# Substitutions in a minibinder against a Jatrophihabitans anti-sigma factor antagonist

The target is an anti-sigma factor antagonist from Jatrophihabitans, or possibly one domain of it.

Target sequence: MSSLSLSARRENGTAVLSLDGELDLATVPALRDTALAELGEPGTATLVLDLARLTFLDSTGIGCWIELRNHAEGAGKELALRAVPAAARRTVTIAGLAPVFGIDAS

Starting binder: MMSEERVKRIIRRNLRKIEKLLEKGVKSEEEKEELRILIHALIALTKALIKIQEKKEKEKENN

Folding the sequences together gives this model.
């Protein structure tokens, strides 16, 4: 079974959500619910997804990140990715989304 | 915010890549994974485009 552990910390107007484990069809709902709750906090202007410990990402995870980014922008907030591992960078590049998330394609 | 034009450009790019993959035949596991990634991104981007267009239509109706 795939698993994903999420931990959140807040620094002023920035919430940082650290992803540890695998982001796929089974674990996307947990990320989505947690991220939307963080974006719903009145004091949050930016949500950062910290991907340093992400070990797996598939196409459903990419869809989730697009959905979260769209939600954040609709609320006047920002979604950013941090510490993007090589495998995730490749997946985002295949999707044509590297510029959308500010990621160098190389 | 992603502009409507930027979303359309990415959708067109992804459609072109899907078309080329299908013309060659999708055989390897790498090609199958690439196709899955392109399709899921296309679905999510299309949903985003629809929301942008719906927002623009509501703004016209409420002016």
């Amino acid at each position: 079974m795939s698993s994903l552990s999420l931990s959140a910390r807040r620094e002023n107007g920035t919430a940082v959500l650290s992803l540890d484990g695998e982001l796929d069809l089974a674990t996307v709902p947990a990320l989505r619910d947690t991220a939307l709750a963080e974006l719903g906090e009145p004091g949050t202007a930016t949500l950062v997804l910290d991907l340093a410990r992400l070990t797996f990402l598939d196409s459903t995870g990419i869809g989730c990140w697009i959905e979260l980014r769209n939600h954040a922008e609709g609320a006047g907030k920002e979604l950013a990715l941090r510490a993007v591992p090589a495998a995730a960078r490749r997946t985002v590049t295949i999707a044509g989304l590297a510029p959308v998330f500010g990621i160098d394609a190389s | 915010m992603m502009s409507e034009e930027r979303v359309k450009r990415i959708i067109r790019r992804n459609l072109r890549k899907i078309e080329k993959l299908l013309e060659k035949g999708v055989k390897s596991e790498e090609e199958k994974e690439e196709l899955r990634i392109l399709i899921h991104a296309l679905i999510a981007l299309t949903k985003a485009l629809i929301k942008i267009q719906e927002k623009k239509e509501k703004e016209k109706e409420n002016n």

Every structure and every effect on binding described here is computed rather than measured.

## R6->K, I37->T and L38->V

Predicted affinity is much lower than for the starting design, which remains the incumbent. On the binder's second helix, I37 lies against target T91, I94 and A95, and L38 against I94; on the first, R6 meets target V100. The candidate has no reliable pose. Shrinking both hydrophobic side chains may be responsible, but the substitutions cannot be separated.

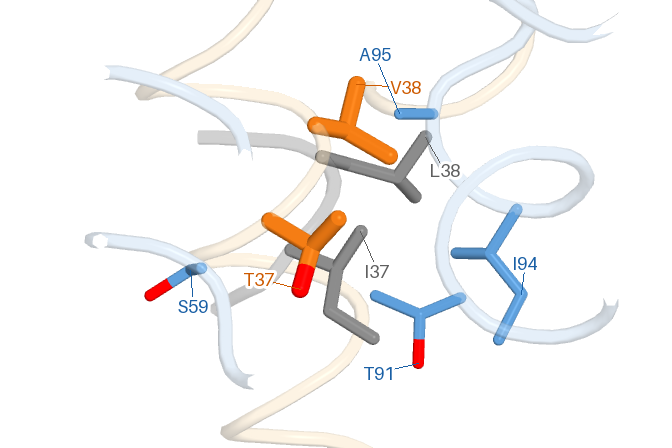
I37->T and L38->V by target T91, I94 and A95, with old side chains gray, new ones orange and the target blue. Each close-up shows one of several predicted models, with close polar atoms joined by dashes; some don't hold up in repeat predictions, and the text doesn't count them.

## A41->M

This substitution is expected to reduce affinity sharply. Binder A41, in the second helix, rests against target A95, and with methionine the model cannot place the binder with confidence. The longer side chain probably lacks room in these surroundings.

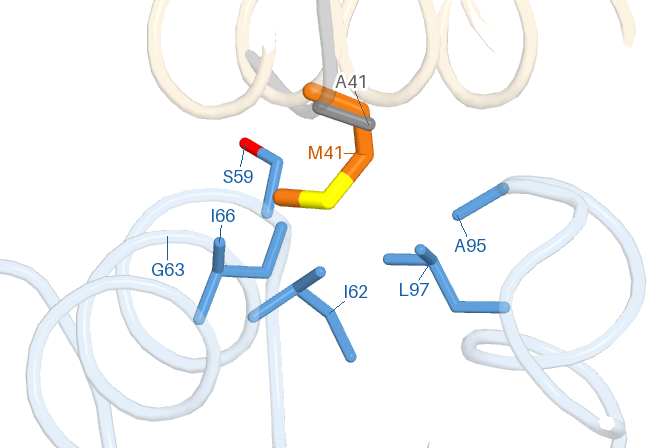
A41->M laid onto the earlier pose, near target S59, I62, A95 and L97.

## E30->Y, I37->D and A44->S

The candidate falls far below the incumbent in predicted affinity. Binder E30 forms a salt bridge with target R90, which tyrosine cannot make, while I37 and A44 meet the nonpolar target residues I94 and I66, unpromising partners for aspartate and serine. Any of these could explain why no convincing pose emerges.

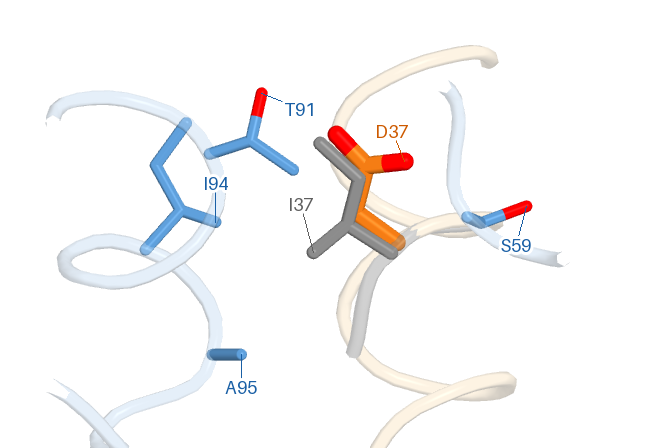
I37->D laid onto the earlier pose, beside target T91, I94 and A95.

## R6->L, I10->M and I37->V

Predicted affinity drops steeply. Binder I10, in the first helix, contacts target L97, and R6 and I37 reach target V100 and I94. All the replacements are hydrophobic, yet the pose becomes uncertain, so shape may matter as well as greasiness.

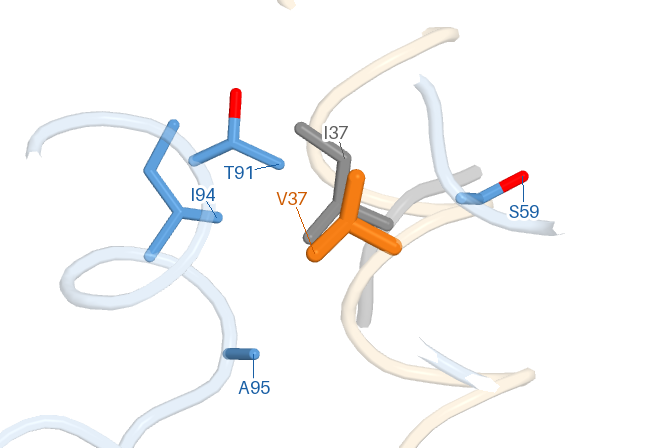
I37->V next to target T91, I94 and A95.

## M1->L, E30->L and E33->R

Together these are expected to reduce affinity. The binder's N-terminal M1 makes a backbone hydrogen bond with target E73, and E33 only grazes target D58 and S59. With no dependable pose, the loss of E30's salt bridge to target R90 is just one possible cause.

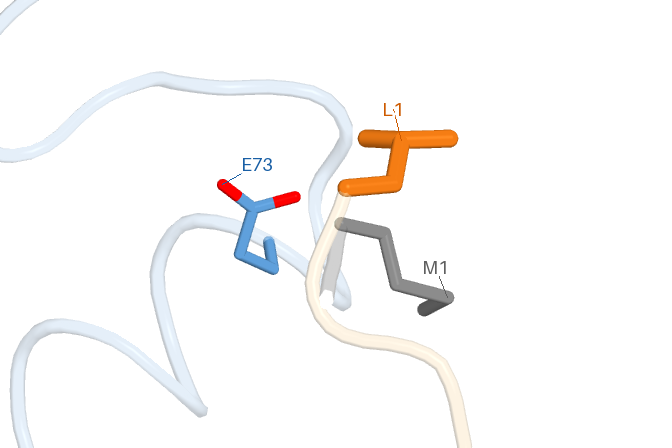
M1->L beside target E73.

## R6->E, N14->L and E34->Q

Predicted affinity is far lower, and the placement is uncertain. Glutamate would relieve the like-charge pairing of binder R6 with target R69, but leucine cannot reproduce N14's hydrogen bond to the target A95 backbone. Binder E34, against target I94, also loses its charge, so no single cause stands out.

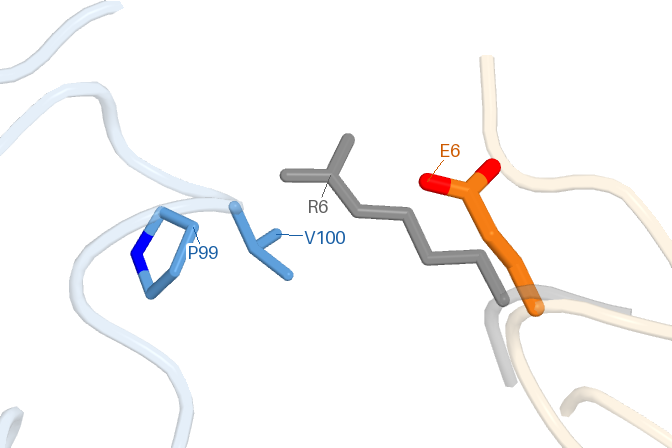
R6->E laid onto the earlier pose, near target P99 and V100.

## A48->I

Predicted affinity is higher, and this candidate becomes the incumbent. Alanine at this second-helix position scarcely reaches target N70, whereas isoleucine sits against it, and binder I37 gains a contact with target S59. The larger side chain probably fills a gap and seats the helix better.

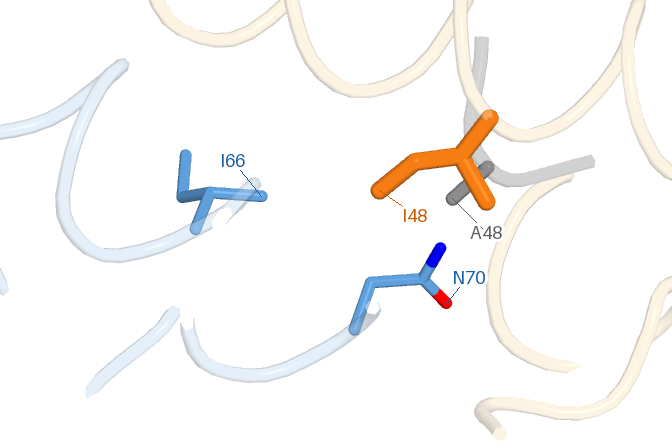
A48->I with target I66 and N70.

## I10->F, A41->M and K60->R

This combination is expected to reduce affinity greatly. In the incumbent, binder I10 meets target L97, A41 brushes target I66 and A95, and K60 has no lasting contact. The candidate finds no trustworthy pose, perhaps because the added bulk crowds the interface.

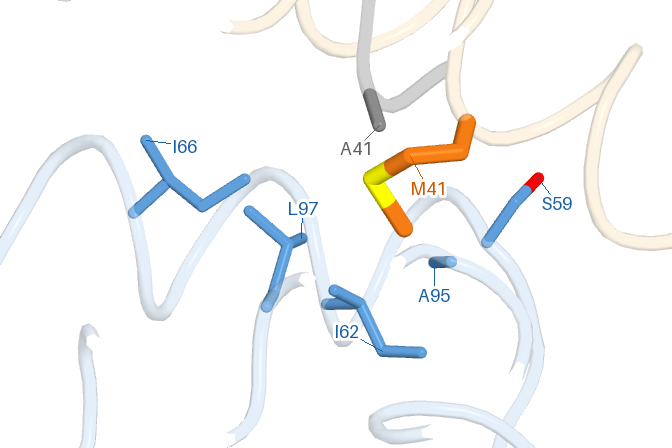
A41->M among target S59, I62, I66, A95 and L97.

## A44->E

Predicted affinity is lower. Binder A44 lies against target I66, while the glutamate meets G63 instead. Binder M1 gains packing with target E73, but binder K47 loses its salt bridge to target E67. An acid may be unwelcome so close to E67.

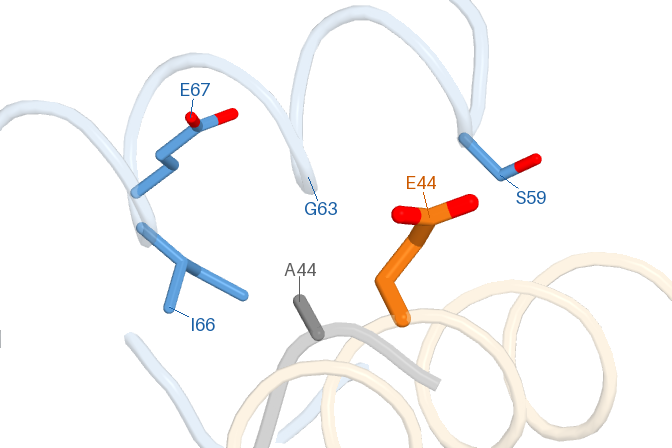
A44->E near target G63, I66 and E67.

## E34->R

A large fall in affinity is predicted, and the pose becomes unreliable. Binder E34 only skims target I94 in the incumbent, which does not explain the loss. Reversing the charge might repel target R90 or disturb the binder's own helices.

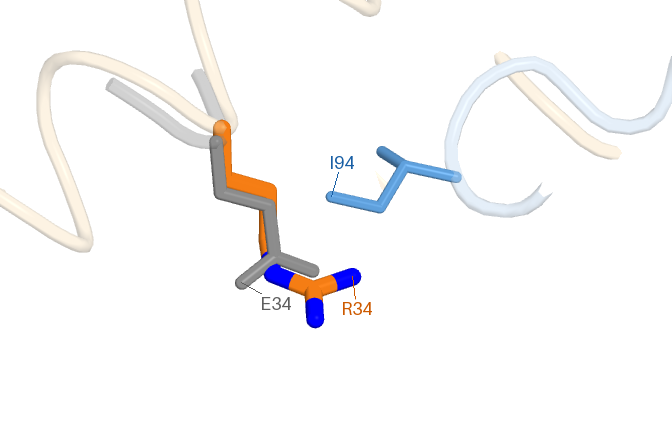
E34->R beside target I94.

## I10->F, H40->G and A41->M

Predicted affinity is much higher, and all three are carried forward with I48. Binder F10 spreads across target G96, L97 and V100, where isoleucine reached only L97. M41 nestles among target S59, I62, A95 and L97, with a backbone hydrogen bond to S59. G40 gives up the histidine's hydrogen bond to target S59 and its contact with T60.

Elsewhere, binder M1 and M2 engage target E73, I66 and N70 more fully, while R6 leaves target V100 and R13 loses its hydrogen bonds to the target backbone. F10 and M41 fare badly with H40 present, so removing the histidine plausibly lets the helix settle and make room for methionine. H40->G is never tested alone, however.

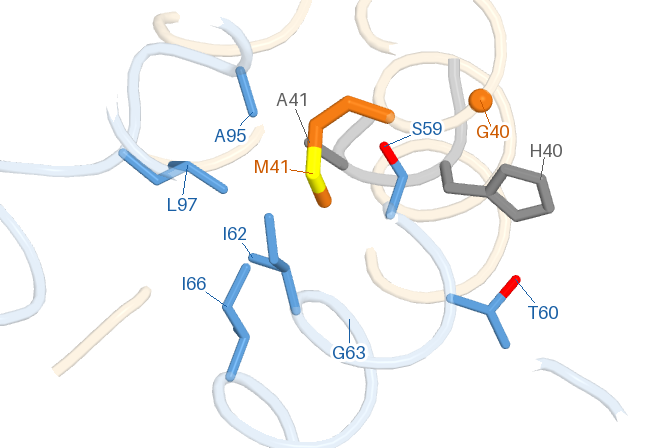
A41->M and H40->G near target S59, T60, I62, A95 and L97.

## L15->K

This substitution is expected to reduce affinity substantially. Binder L15, in the first helix, has no persistent target contact, while the lysine reaches target A95. That contact does not account for the loss; leucine may help hold the binder's helices together.

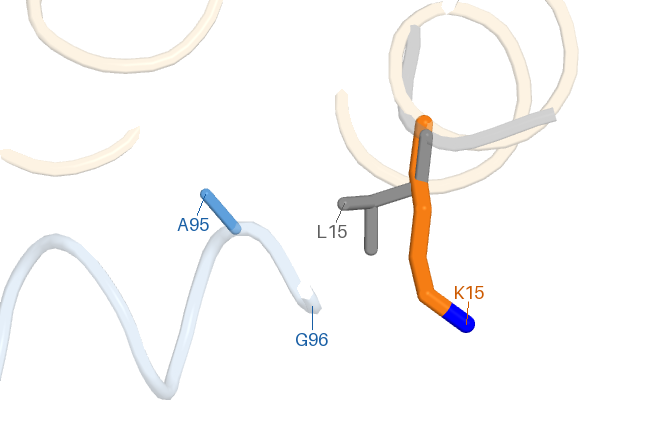
L15->K by target A95 and G96, with the old binder laid onto the new pose.

## M2->L, E34->Q and M41->A

Predicted affinity is well below the incumbent's. Binder A41 retains target A95 and the backbone hydrogen bond to S59 but loses packing with S59, I62 and L97. L2 keeps target V100 and loses I66 and N70, while Q34 still meets target I94. The vacated space at 41 is a likely contributor, though it is not isolated.

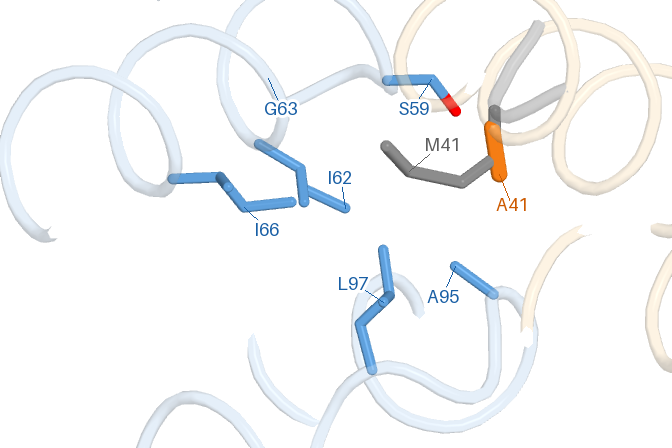
M41->A among target S59, I62, A95 and L97.

## S3->T

The substitution is expected to enhance affinity, and T3 joins the incumbent. Neither residue makes a steady target contact from the binder's N-terminal loop, so the contacts leave the gain unexplained. The branched threonine might steady the neighbouring methionines.

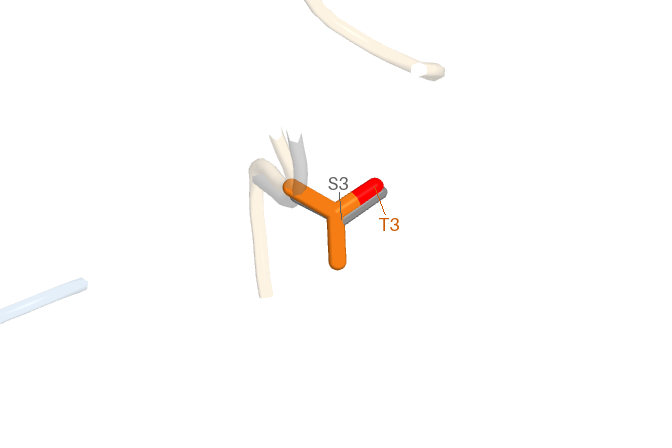
S3->T, with no target residue close enough to draw.

## R6->Y, L38->F and I48->T

Predicted affinity is far lower. Binder Y6 grazes target V100 as arginine did, and F38 still meets target I94. T48, however, merely brushes target I66 and N70, whereas I48 in the incumbent lies against G63, I66 and E67. That lost packing may outweigh new contacts from binder F10 and R13 around target I94 to G96, although the aromatic substitutions could also contribute.

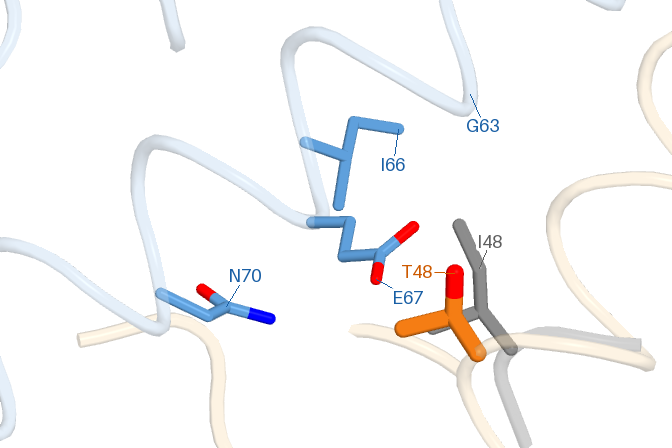
I48->T with target G63, I66, E67 and N70.

## K58->R

Predicted affinity is essentially unchanged, and the incumbent keeps K58. This position, near the end of the binder's second helix, has no stable target contact with either residue, and the charge is preserved.

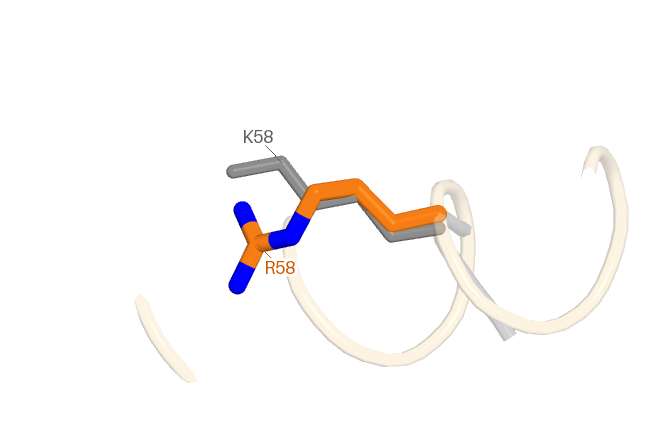
K58->R, with no target residue near enough to show.

## M1->N

Affinity is expected to fall markedly. Binder M1 lies along target N70 and E73, with a backbone hydrogen bond to E73, but asparagine holds neither. M2 also lets go of target I66, N70 and V100. The terminus seems to lose its anchor, and new contacts from binder T3 to target N70 and from R6 to E73 apparently cannot compensate, with R6 also close to the like-charged target R69.

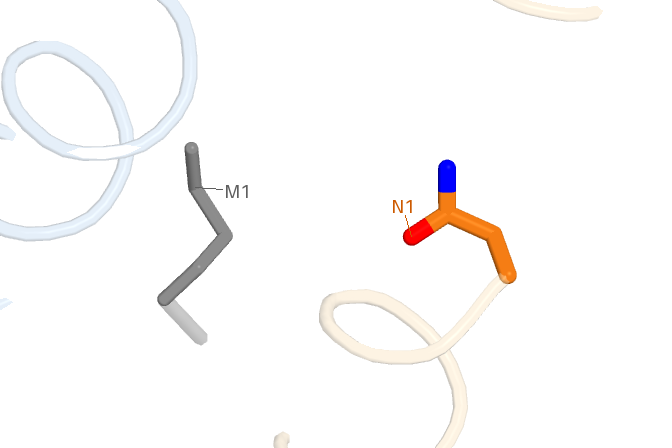
M1->N with the old binder laid onto the new pose and no target residue close enough to draw.

## I48->A

Predicted affinity is much lower. Alanine is too short to reproduce the isoleucine's contacts with target G63, I66 and E67, and no secure pose remains. This single reversal supports the value of hydrophobic bulk at binder position 48.

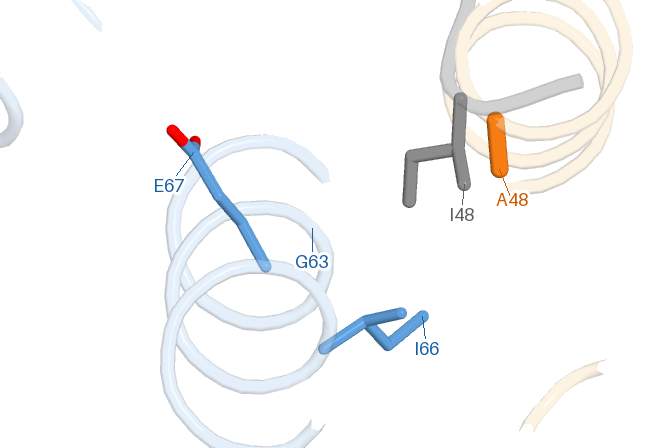
I48->A facing target G63, I66 and E67.

## A44->Y

The tyrosine is expected to reduce affinity severely, and the pose is unresolved. Binder A44 makes only a glancing contact with target S59 in the incumbent, but it faces the target helix that carries G63, where a ring probably cannot fit.

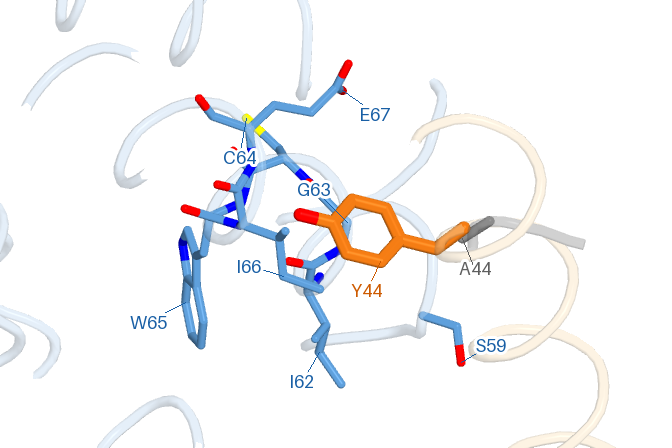
A44->Y laid onto the earlier pose, against target S59, I62, G63, I66 and E67.

## The final design

The best design carries S3->T, I10->F, H40->G, A41->M and A48->I. Its modelled interface is confident, and its predicted affinity is much higher than at the start.

Final binder: MMTEERVKRFIRRNLRKIEKLLEKGVKSEEEKEELRILIGMLIALTKILIKIQEKKEKEKENN

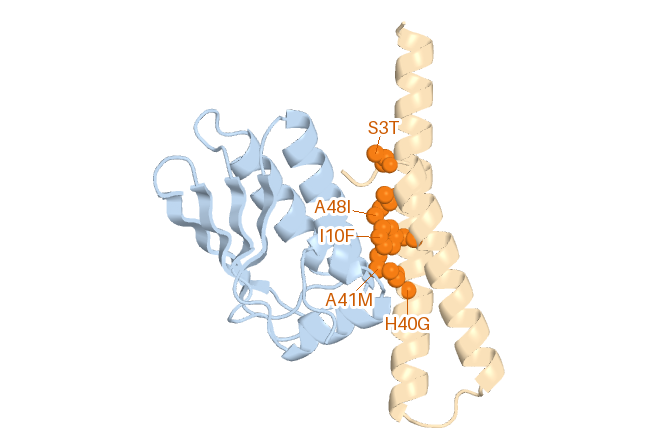
The final complex, with the target pale blue, the binder pale orange and the changed side chains as orange spheres.

## What this target wants

The predictions favor hydrophobic side chains fitted closely to two neighbouring target helices. On the binder, that means isoleucine at 48 against target G63, I66 and E67, and methionine at 1 along target N70 and E73, both supported by single substitutions. Methionine at 41, reaching target I62, A95 and L97, and phenylalanine at 10, over L97 and V100, are favored only as a set with glycine at 40. Threonine at 3 helps for unclear reasons.

Binder M2 covers target I66 and V100, and I37 and L38 cover I94. Polar support comes from binder N14 to the target A95 backbone, E30 to target R90 and K51 to target E67. None of these binder residues is tested alone.

The predictions argue against a large or acidic residue at binder position 44, a smaller one at 48, asparagine at 1, lysine at 15, arginine at 34, and methionine at 41 while H40 remains.